A minibinder for a mismatch-specific uracil-DNA glycosylase

How can a small protein grip a surface that mixes exposed backbone, small polar groups, charged side chains and greasy patches? Covering a polar group strips away its water, so the binder must offer a replacement partner while fitting nonpolar side chains in between. This is the problem posed by the G/U mismatch-specific uracil-DNA glycosylase of Actinomycetes. Every structure here, and every effect on binding, comes from computation rather than experiment.

Target: MNRTAAPDATHLRPGLRLVIAGTVGQHRTTRYYAGPGNRFYELLHGSGLVDERLDPDTAFRLPDLGVGITDLVLERVERAGHEPEVLIHRREFDRAIRMVGPTAVAFVSKTAATWYARGAGERLPQGYGELSWTVAGVPAFVLPGPSGANNGMPLALRLALWTDLADFLEHLEGTGDPSMRTRA

Starting binder, 65 residues: MRDLYIFIKDPEKFKELLEKLFEKLKEAGLNPEDFSLEDILQGMENYGLDPEEDNLFEYYDEEDR

Backbone model:
């Protein structure tokens, strides 16, 4: 059994704009969101959350663009005669979010947000978008998943919701109206 | 406040949903074997296969173990 008590910090550091949190890390590679048909990097760039399109082999650069990646599940627990269990170390996740201090946390799916909410005693998410509760004092948002397995949601709709996150971040940052910047 | 354990409450129902998702993936020219648990959970949310709506997960905290 892996006894690591902290979430994956490979793509985390203090002062990021956004942390994106999934449910279960990919244990067989260090390449996040590398599965067939995965739209993570396309959505991240197309929404304006980052200004450069990366890929799984360049994901290590995401913190330079203000984006961190982590997961809720710290270990998988196997019991004889049962399907594998997963263990969420909510306190360790909250500690990691506090260390980073991002403007917002985005859960990569409703399931990720639900798993966090269950552990934290918060209201379950009703859909995608802004949550009514915070993660360690940080505003939180629910995204539709970027996986190719989620092609049941059209890419255009997923992009619109990921763009809503970009707008949410701008609002939180107090960035002025672009028309205000051009008024002289 | 505490660590949370999650397991599949109804494995037969989960398998049923998984098979439906796999059919959709094959129709799209994708190989189901290439997808992780996280991918599968994301896919289930939008094919009318939402595991939370079907109460597929059991949740208990560390005090209940």
């Amino acid at each position: 059994m892996n006894r690591t008590a902290a979430p994956d910090a490979t793509h985390l550091r203090p002062g990021l704009r956004l942390v994106i949190a999934g449910t279960v890390g990919q244990h067989r590679t260090t390449r996040y969101y590398a599965g067939p048909g995965n739209r993570f990097y396309e959505l991240l760039h197309g929404s304006g959350l980052v200004d450069e399109r990366l890929d799984p082999d360049t994901a290590f650069r995401l913190p330079d663009l203000g984006v961190g990646i982590t997961d809720l599940v710290l270990e998988r627990v196997e019991r004889a005669g049962h399907e594998p269990e997963v263990l969420i170390h909510r306190r360790e996740f909250d500690r990691a979010i506090r260390m980073v201090g991002p403007t917002a946390v985005a859960f990569v799916s409703k399931t990720a947000a639900t798993w966090y909410a269950r552990g934290a005693g918060e209201r379950l998410p009703q859909g995608y978008g802004e949550l009514s509760w915070t993660v360690a004092g940080v505003p939180a948002f629910v995204l539709p998943g970027p996986s190719g397995a989620n092609n049941g949601m059209p890419l255009a709709l997923r992009l619109a919701l990921w763009t809503d996150l970009a707008d949410f971040l701008e609002h939180l940052e107090g960035t002025g109206d672009p028309s205000m910047r051009t008024r002289a | 406040m505490r660590d949370l354990y999650i397991f599949i409450k109804d494995p037969e129902k989960f398998k049923e949903l998984l098979e439906k998702l796999f059919e959709k993936l094959k129709e799209a020219g994708l190989n189901p074997e290439d997808f992780s648990l996280e991918d599968i959970l994301q896919g289930m949310e939008n094919y009318g296969l939402d595991p939370e709506e079907d109460n597929l997960f059991e949740y208990y905290d560390e005090e209940d173990r």

Each variant is made from the best design so far, the incumbent, and compared with it. All substitutions are in the binder.

1. Binder Glu45, in helix 2, hydrogen-bonds to target Lys110, Thr111 and Tyr128, while Phe57, in strand 2, rests on target Trp115. What is the predicted effect of E45D/F57Y on binding? Negative. Tyr57 keeps the tryptophan contact, but Asp45 loses the bond to Tyr128, probably because it is one carbon shorter.

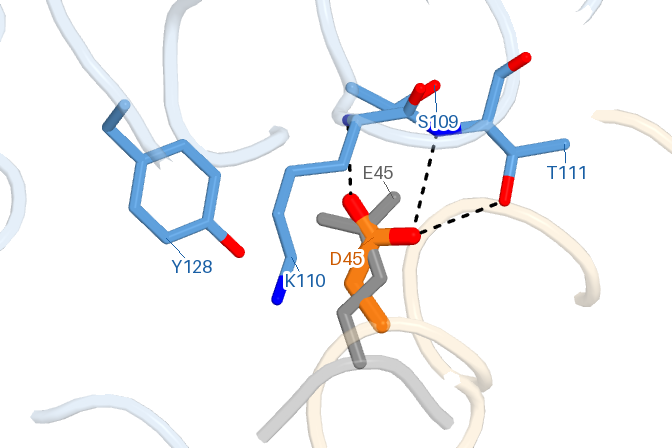
E45D beside target Ser109, Lys110, Thr111 and Tyr128, with the old side chain gray, the new one orange and target residues blue. In every panel, a dashed line is a polar contact in that particular model; the description keeps to bonds found in a majority of the models.

2. Binder Phe35 covers target Pro36, Gly148 and Ala149, Gly43 grazes target Ala149 and Asn150, and Glu45 bonds as before. Does F35M/G43E/E45D reduce the binder's hold? Yes, the modelled hold is reduced. Glu43 bonds to target Ser147 and Gly148, but binder Asp39 loses its own bond to that serine. Met35 finds no steady contact and Asp45 again misses target Tyr128, so several losses may contribute.

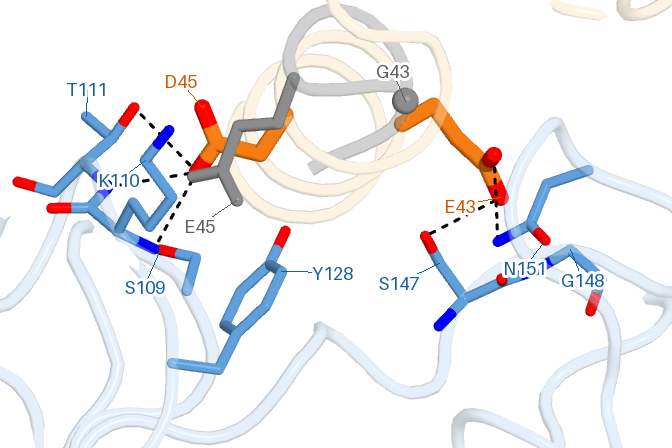
E45D and G43E near target Lys110, Thr111, Tyr128, Ser147 and Gly148.

3. Binder Asp3 touches target Leu87 and bonds to His89. Leu4, in strand 1, pairs its backbone with target Ile88 and touches Arg118 and Gly119. Does D3E/L4F lose or gain affinity? Neither, by prediction. Glu3 repeats the aspartate's contacts, and Phe4 trades target Arg118 for packing on Ile88. The backbone pairing survives, which may explain the tolerance.

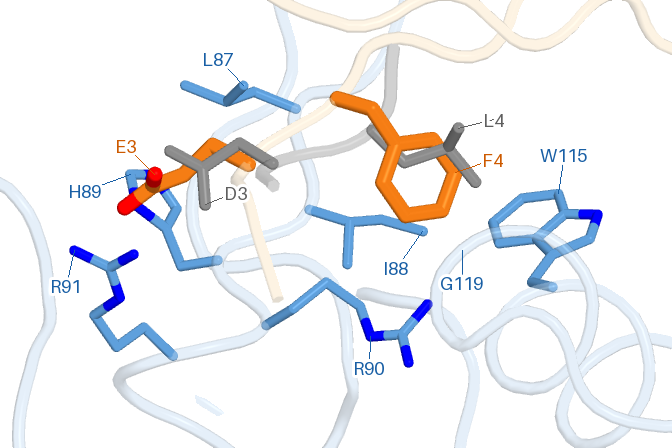
L4F and D3E near target Leu87, Ile88, His89 and Gly119.

4. Binder Ile8 touches target Glu83, Phe14 in helix 1 has no steady partner, and Asp34 lies on target Pro36. How does I8V/F14Y/D34E affect predicted binding? Positively, and this variant becomes the incumbent. Tyr14 bonds to the backbone of target His82 and packs along His82, Glu83 and Pro84. Val8 adds target Pro84, Glu34 stays on Pro36, and binder Leu18 and Phe22 now meet the histidine. The added hydroxyl plausibly secures this target loop, though no substitution is tested alone.

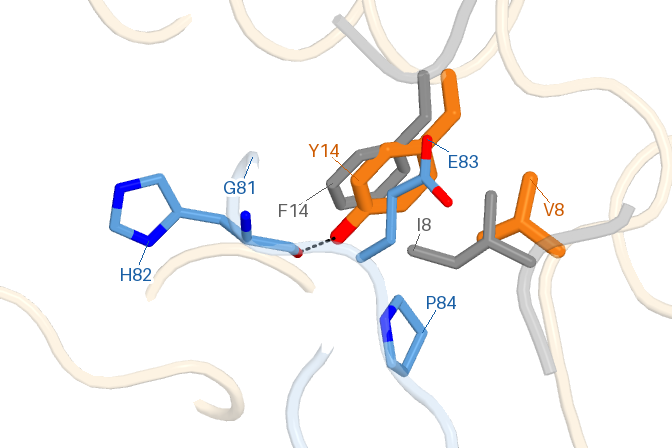
F14Y and I8V beside target Gly81, His82, Glu83 and Pro84.

5. Binder Leu37 packs against target Val24 and Pro84, Asn46 bonds to target Asn150 and touches Gly152, and Glu63 forms a salt bridge with target Arg91. Does L37A/N46I/E63D loosen the hold? Yes, it is predicted to. Ile46 lies on target Asn150, Gly152 and Met153, but Ala37 makes only glancing contact and Asp63 loses the salt bridge. Binder Tyr14 also leaves target His82. The two shortened side chains probably give up useful reach.

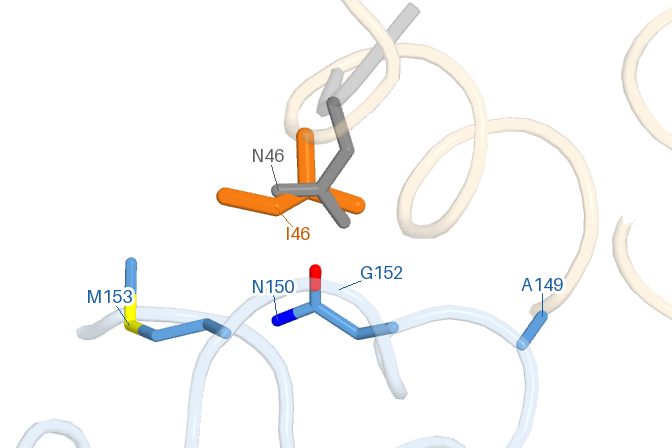
N46I near target Ala149, Asn150, Gly152 and Met153.

6. Binder Asp3 and Asn46 hydrogen-bond to target His89 and Asn150, respectively. Is affinity lost or gained with D3N/N46F? The computed affinity rises, and both substitutions join the incumbent. Both hydrogen bonds disappear: Asn3 packs on target Leu87 and His89, and Phe46 spreads over target Asn150, Gly152 and Met153. Binder Tyr5 gains a bond to target Glu85, and the Phe35 backbone gains one to target His82. A flat ring may suit the exposed loop at position 46, but the credit cannot be divided.

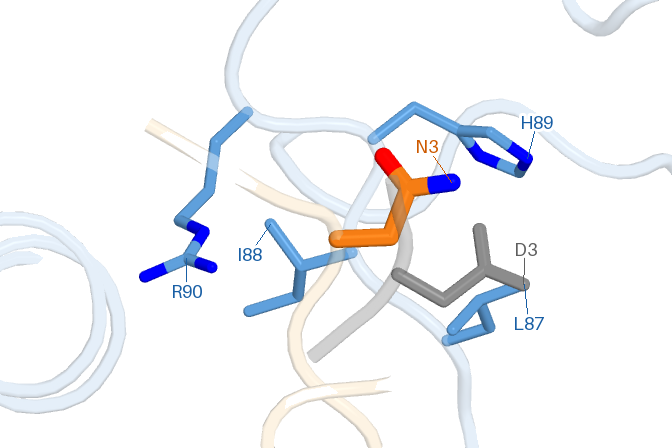
D3N beside target Leu87, Ile88, His89 and Arg90.

7. Binder Glu38, in helix 2, bonds to the backbone and side chain of target Thr23, despite the like charge of target Asp71 nearby. Phe46 covers the target's Met153 loop. What does E38W/F46L do to predicted binding? The effect is negative. Leu46 keeps the same partners, and Trp38 reaches target Val24, Gln26, Tyr33, Pro146 and Ser147. That broad packing apparently cannot replace the threonine bonds, although the loss of the ring at position 46 may also matter.

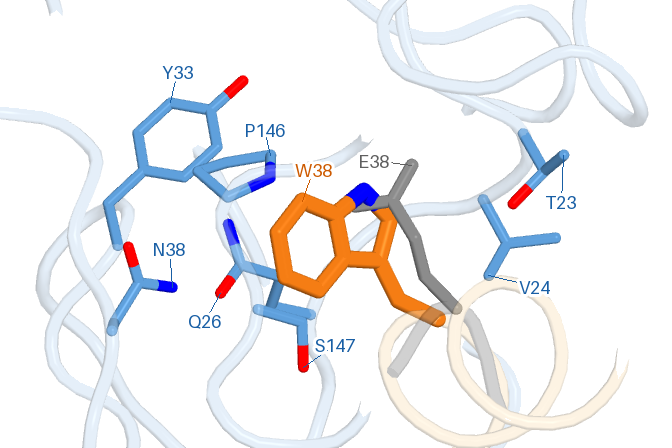
E38W among target Thr23, Val24, Gln26, Tyr33, Pro146 and Ser147.

8. Binder Arg2 sits near the like-charged target Arg91, and Glu38 bonds to target Thr23. Does R2K/E38L weaken the grip? Yes, in the model. Lys2 makes a backbone bond to target Arg90, while Leu38 merely touches target Gly22. Both replacements of Glu38 remove its clash with the target's aspartate, yet both variants fare worse, suggesting that its hydrogen bonds outweigh the repulsion.

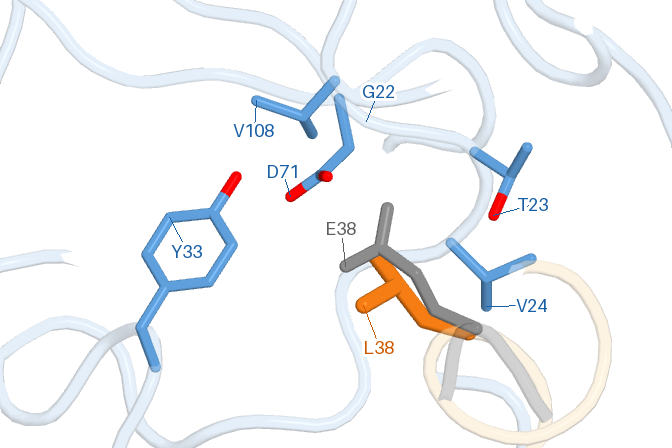
E38L near target Gly22, Thr23, Val24 and Asp71.

9. Binder Arg2 neighbours target Arg91, Leu4 pairs with target Ile88 and touches Arg90, Arg118 and Gly119, and Phe57 lies on target Pro84 and Trp115. Does R2S/L4I/F57W lose or gain affinity? Predicted affinity stays about the same. Ser2 bonds through its backbone to target Arg90, Ile4 keeps the pairing but leaves both arginines, and Trp57 retains the phenylalanine's partners. Preserving the strand pairing and an aromatic ring seems sufficient.

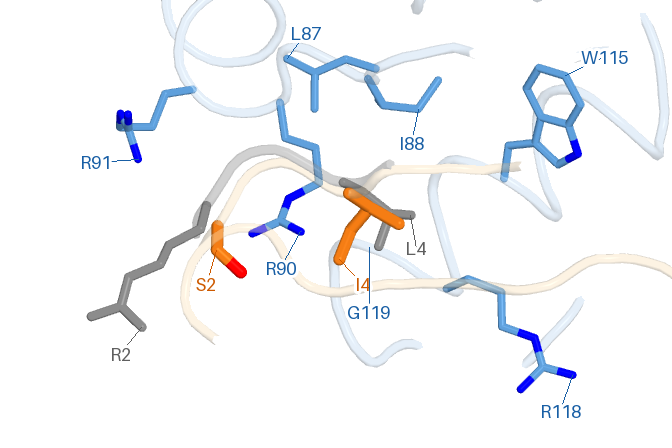
L4I and R2S near target Ile88, Arg90, Arg91, Arg118 and Gly119.

10. Binder Gln42 touches target Gly145 and bonds to the Ser147 backbone, while Glu45 bonds to target Lys110, Thr111 and Tyr128. What is the computed effect of Q42R/E45Q? Strongly negative. Arg42 touches more of the target but bonds to its Val108 instead of Ser147. Gln45 loses target Tyr128 and the Thr111 backbone. Exposed backbone NH groups at the start of a helix generally welcome a carboxylate, so neutralizing Glu45 is a likely cost, as is the added bulk and charge at position 42.

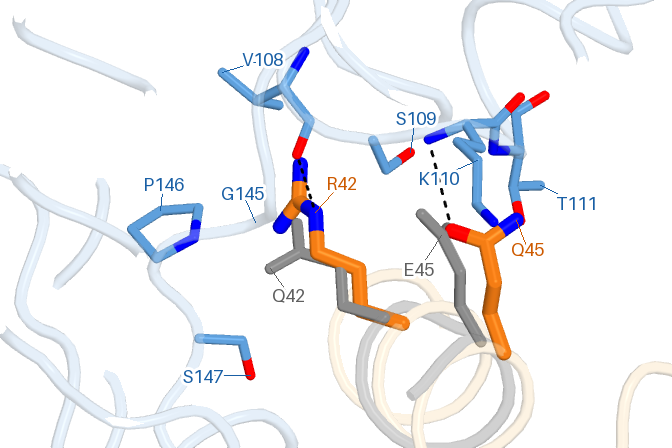
Q42R and E45Q near target Val108, Lys110, Thr111, Gly145 and Ser147.

11. Binder Leu18, in helix 1, touches target His82, and Glu34 touches target Pro36. Does L18F/E34D reduce the hold? Yes, the predicted hold slackens. Asp34 stays on the proline, but Phe18 has no steady contact, and binder Phe22, Phe35 and Leu37 lose theirs with the histidine. The larger ring may distort the pocket that these residues form together.

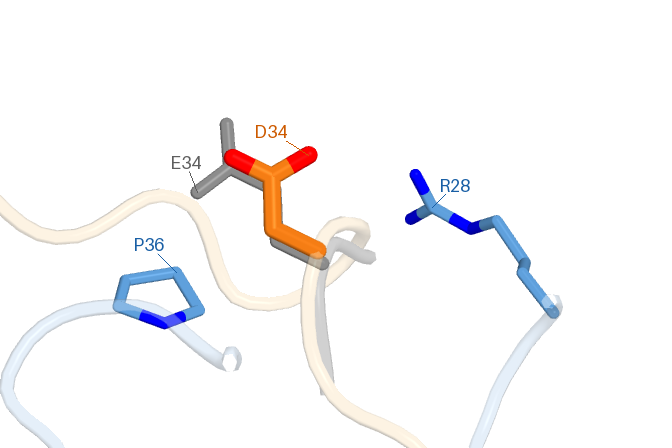
E34D beside target Arg28 and Pro36.

12. Binder Phe46 covers target Asn150, Gly152 and Met153, and Tyr59, in strand 2, leans on target Arg118. Is affinity lost or gained with F46W/Y59Q? It is predicted to fall. Trp46 shifts from target Asn150 toward Pro154 and bonds to the Gly152 backbone. Gln59 bonds to the backbone of target Arg118, while binder Tyr5 loses target Glu85. The new hydrogen bonds evidently bring no net benefit, and the contacts do not single out a cause.

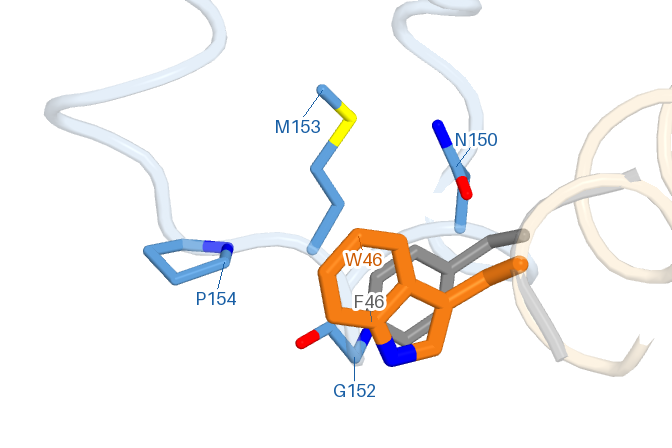
F46W beside target Asn150, Gly152, Met153 and Pro154.

13. Binder Met1 touches target Arg90, and Phe57 packs on target Pro84 and Trp115. How does M1Q/F57D affect modelled binding? Very negatively. Neither new residue keeps a steady contact, the binder shifts position, and the pairing of its Leu4 with target Ile88 breaks. Putting a charge against a nonpolar patch is the likelier cause, since tyrosine and tryptophan at position 57 both preserve the Trp115 contact.

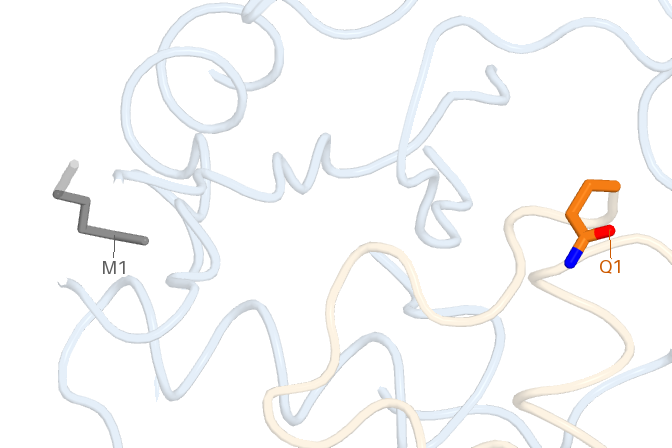
M1Q, with the old binder laid onto the new pose and no target residue close enough to be drawn.

14. Binder Val8 touches target Glu83 and Pro84, Glu34 touches target Pro36, and Phe46 covers the target's Met153 loop. Does V8G/E34P/F46V weaken the hold? Yes, the prediction is far worse, and no reliable bound arrangement emerges. Glycine could loosen the strand, proline constrain the loop and valine destabilize the helix, but there are no trustworthy contacts to check this against.

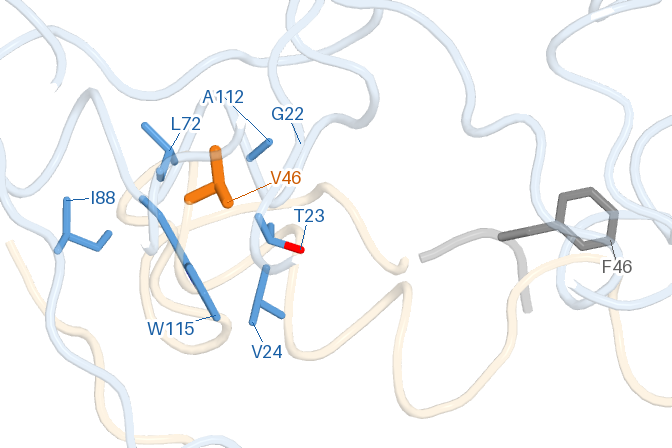
F46V, with the variant laid onto the earlier design's pose and target Gly22, Thr23, Val24, Ile88 and Trp115 among the residues drawn.

15. Binder Val8 and Leu37 both touch target Pro84, Leu37 also meets target Val24 and His82, and Phe46 lies over target Met153. Does V8I/L37E/F46Y lose or gain affinity? It loses a great deal of predicted affinity. Tyr46 adds a bond to target Gly152 and Glu37 forms a salt bridge with target Arg76. However, Ile8 has no steady contact, and binder Glu37 and Tyr14 both leave target His82. A charge in this packed cluster probably disrupts it.

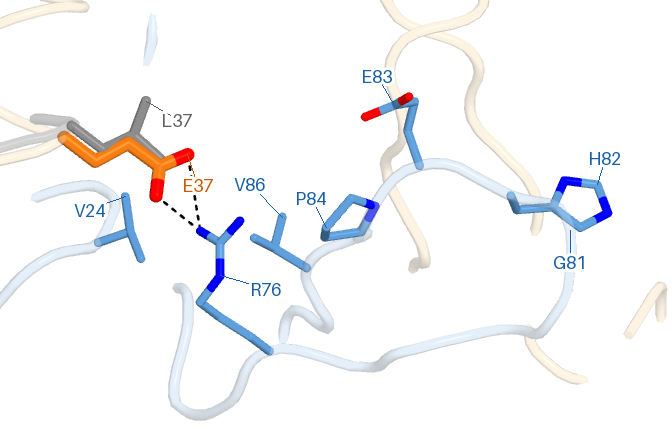
L37E near target Val24, Arg76, His82 and Pro84.

16. Binder Asn3 packs on target Leu87 and His89, while Phe22 and Ile40 both touch target His82. What is the predicted effect of N3S/F22M/I40S? Sharply negative. Ser3 bonds to target His89, but Met22 and Ser40 make no steady contact, and binder Tyr14 and Leu18 also lose His82. The pocket around that histidine appears to depend on its hydrophobic walls.

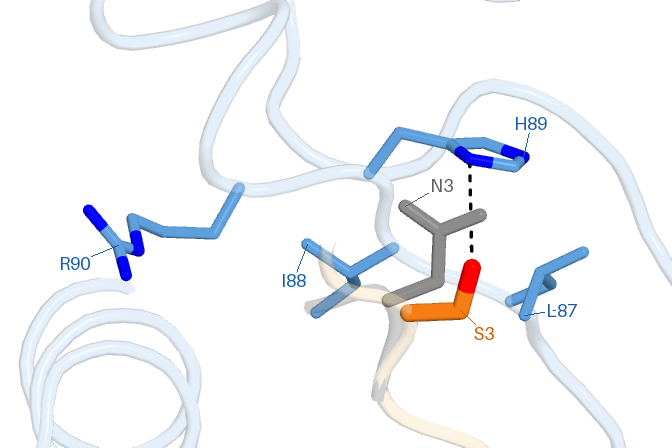
N3S beside target Leu87, Ile88, His89 and Arg90.

17. Binder Ile40 touches target His82, Glu52 touches target Thr114 and forms a salt bridge with Arg118, and Phe57 rests on target Pro84 and Trp115. Does I40Y/E52K/F57D reduce the hold? Yes, the computed hold is greatly reduced, with no dependable placement of the binder. Tyr40 may crowd the histidine pocket, Lys52 would repel the arginine, and Asp57 again brings charge to a nonpolar patch. Their shares cannot be separated.

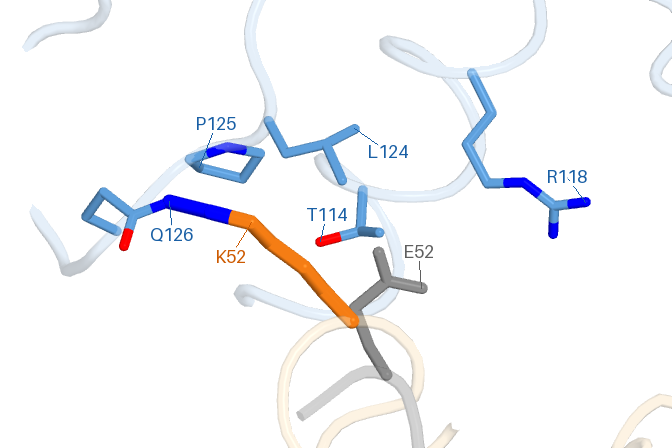
E52K near target Thr114, Arg118 and Leu124.

The best design overall is variant 6, which carries D3N/I8V/F14Y/D34E/N46F. It is predicted to bind better than the starting design, with a confidently modelled interface.

Final binder: MRNLYIFVKDPEKYKELLEKLFEKLKEAGLNPEEFSLEDILQGMEFYGLDPEEDNLFEYYDEEDR

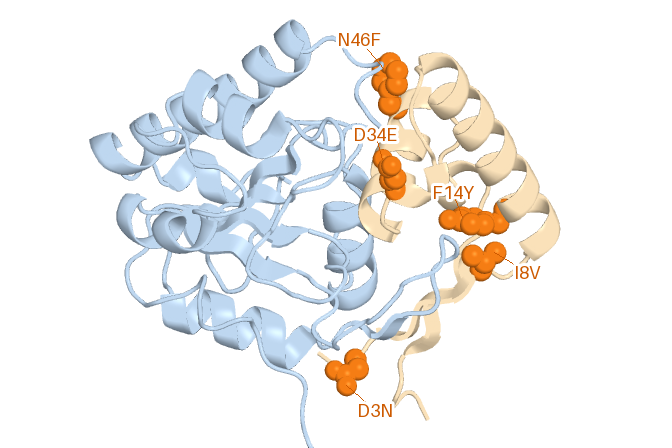
The final complex, with the target pale blue, the binder pale orange and side chains that differ from the start as orange spheres.

What does this target want from a binder? Because substitutions always come in groups, each preference is an inference. The predictions favor a strand whose positions 4 and 6 pair with the backbones of target Ile88 and Val86, with some freedom in the side chains at 2 to 4. They favor enclosing target His82 with binder Tyr14, Leu18, Phe22, Leu37 and Ile40, alongside Val8 on the same target loop.

Along helix 2, they favor precise polar partners: binder Glu38 for target Thr23, Gln42 for the target's Ser147 backbone, and a full-length Glu45 carboxylate for target Lys110, Thr111 and Tyr128. Aromatic rings suit binder position 35 on target Pro36, position 46 (best as phenylalanine) on the Met153 loop, and position 57 on Trp115. Acidic side chains at binder positions 52, 61 and 63 meet target arginines.

The predictions argue against charge at binder positions 37 and 57, resizing the walls of the histidine pocket, shortening or neutralizing Glu45, and trading Glu38 for a hydrophobic residue. An extra hydrogen bond or salt bridge does not appear to make up for disturbing these groups.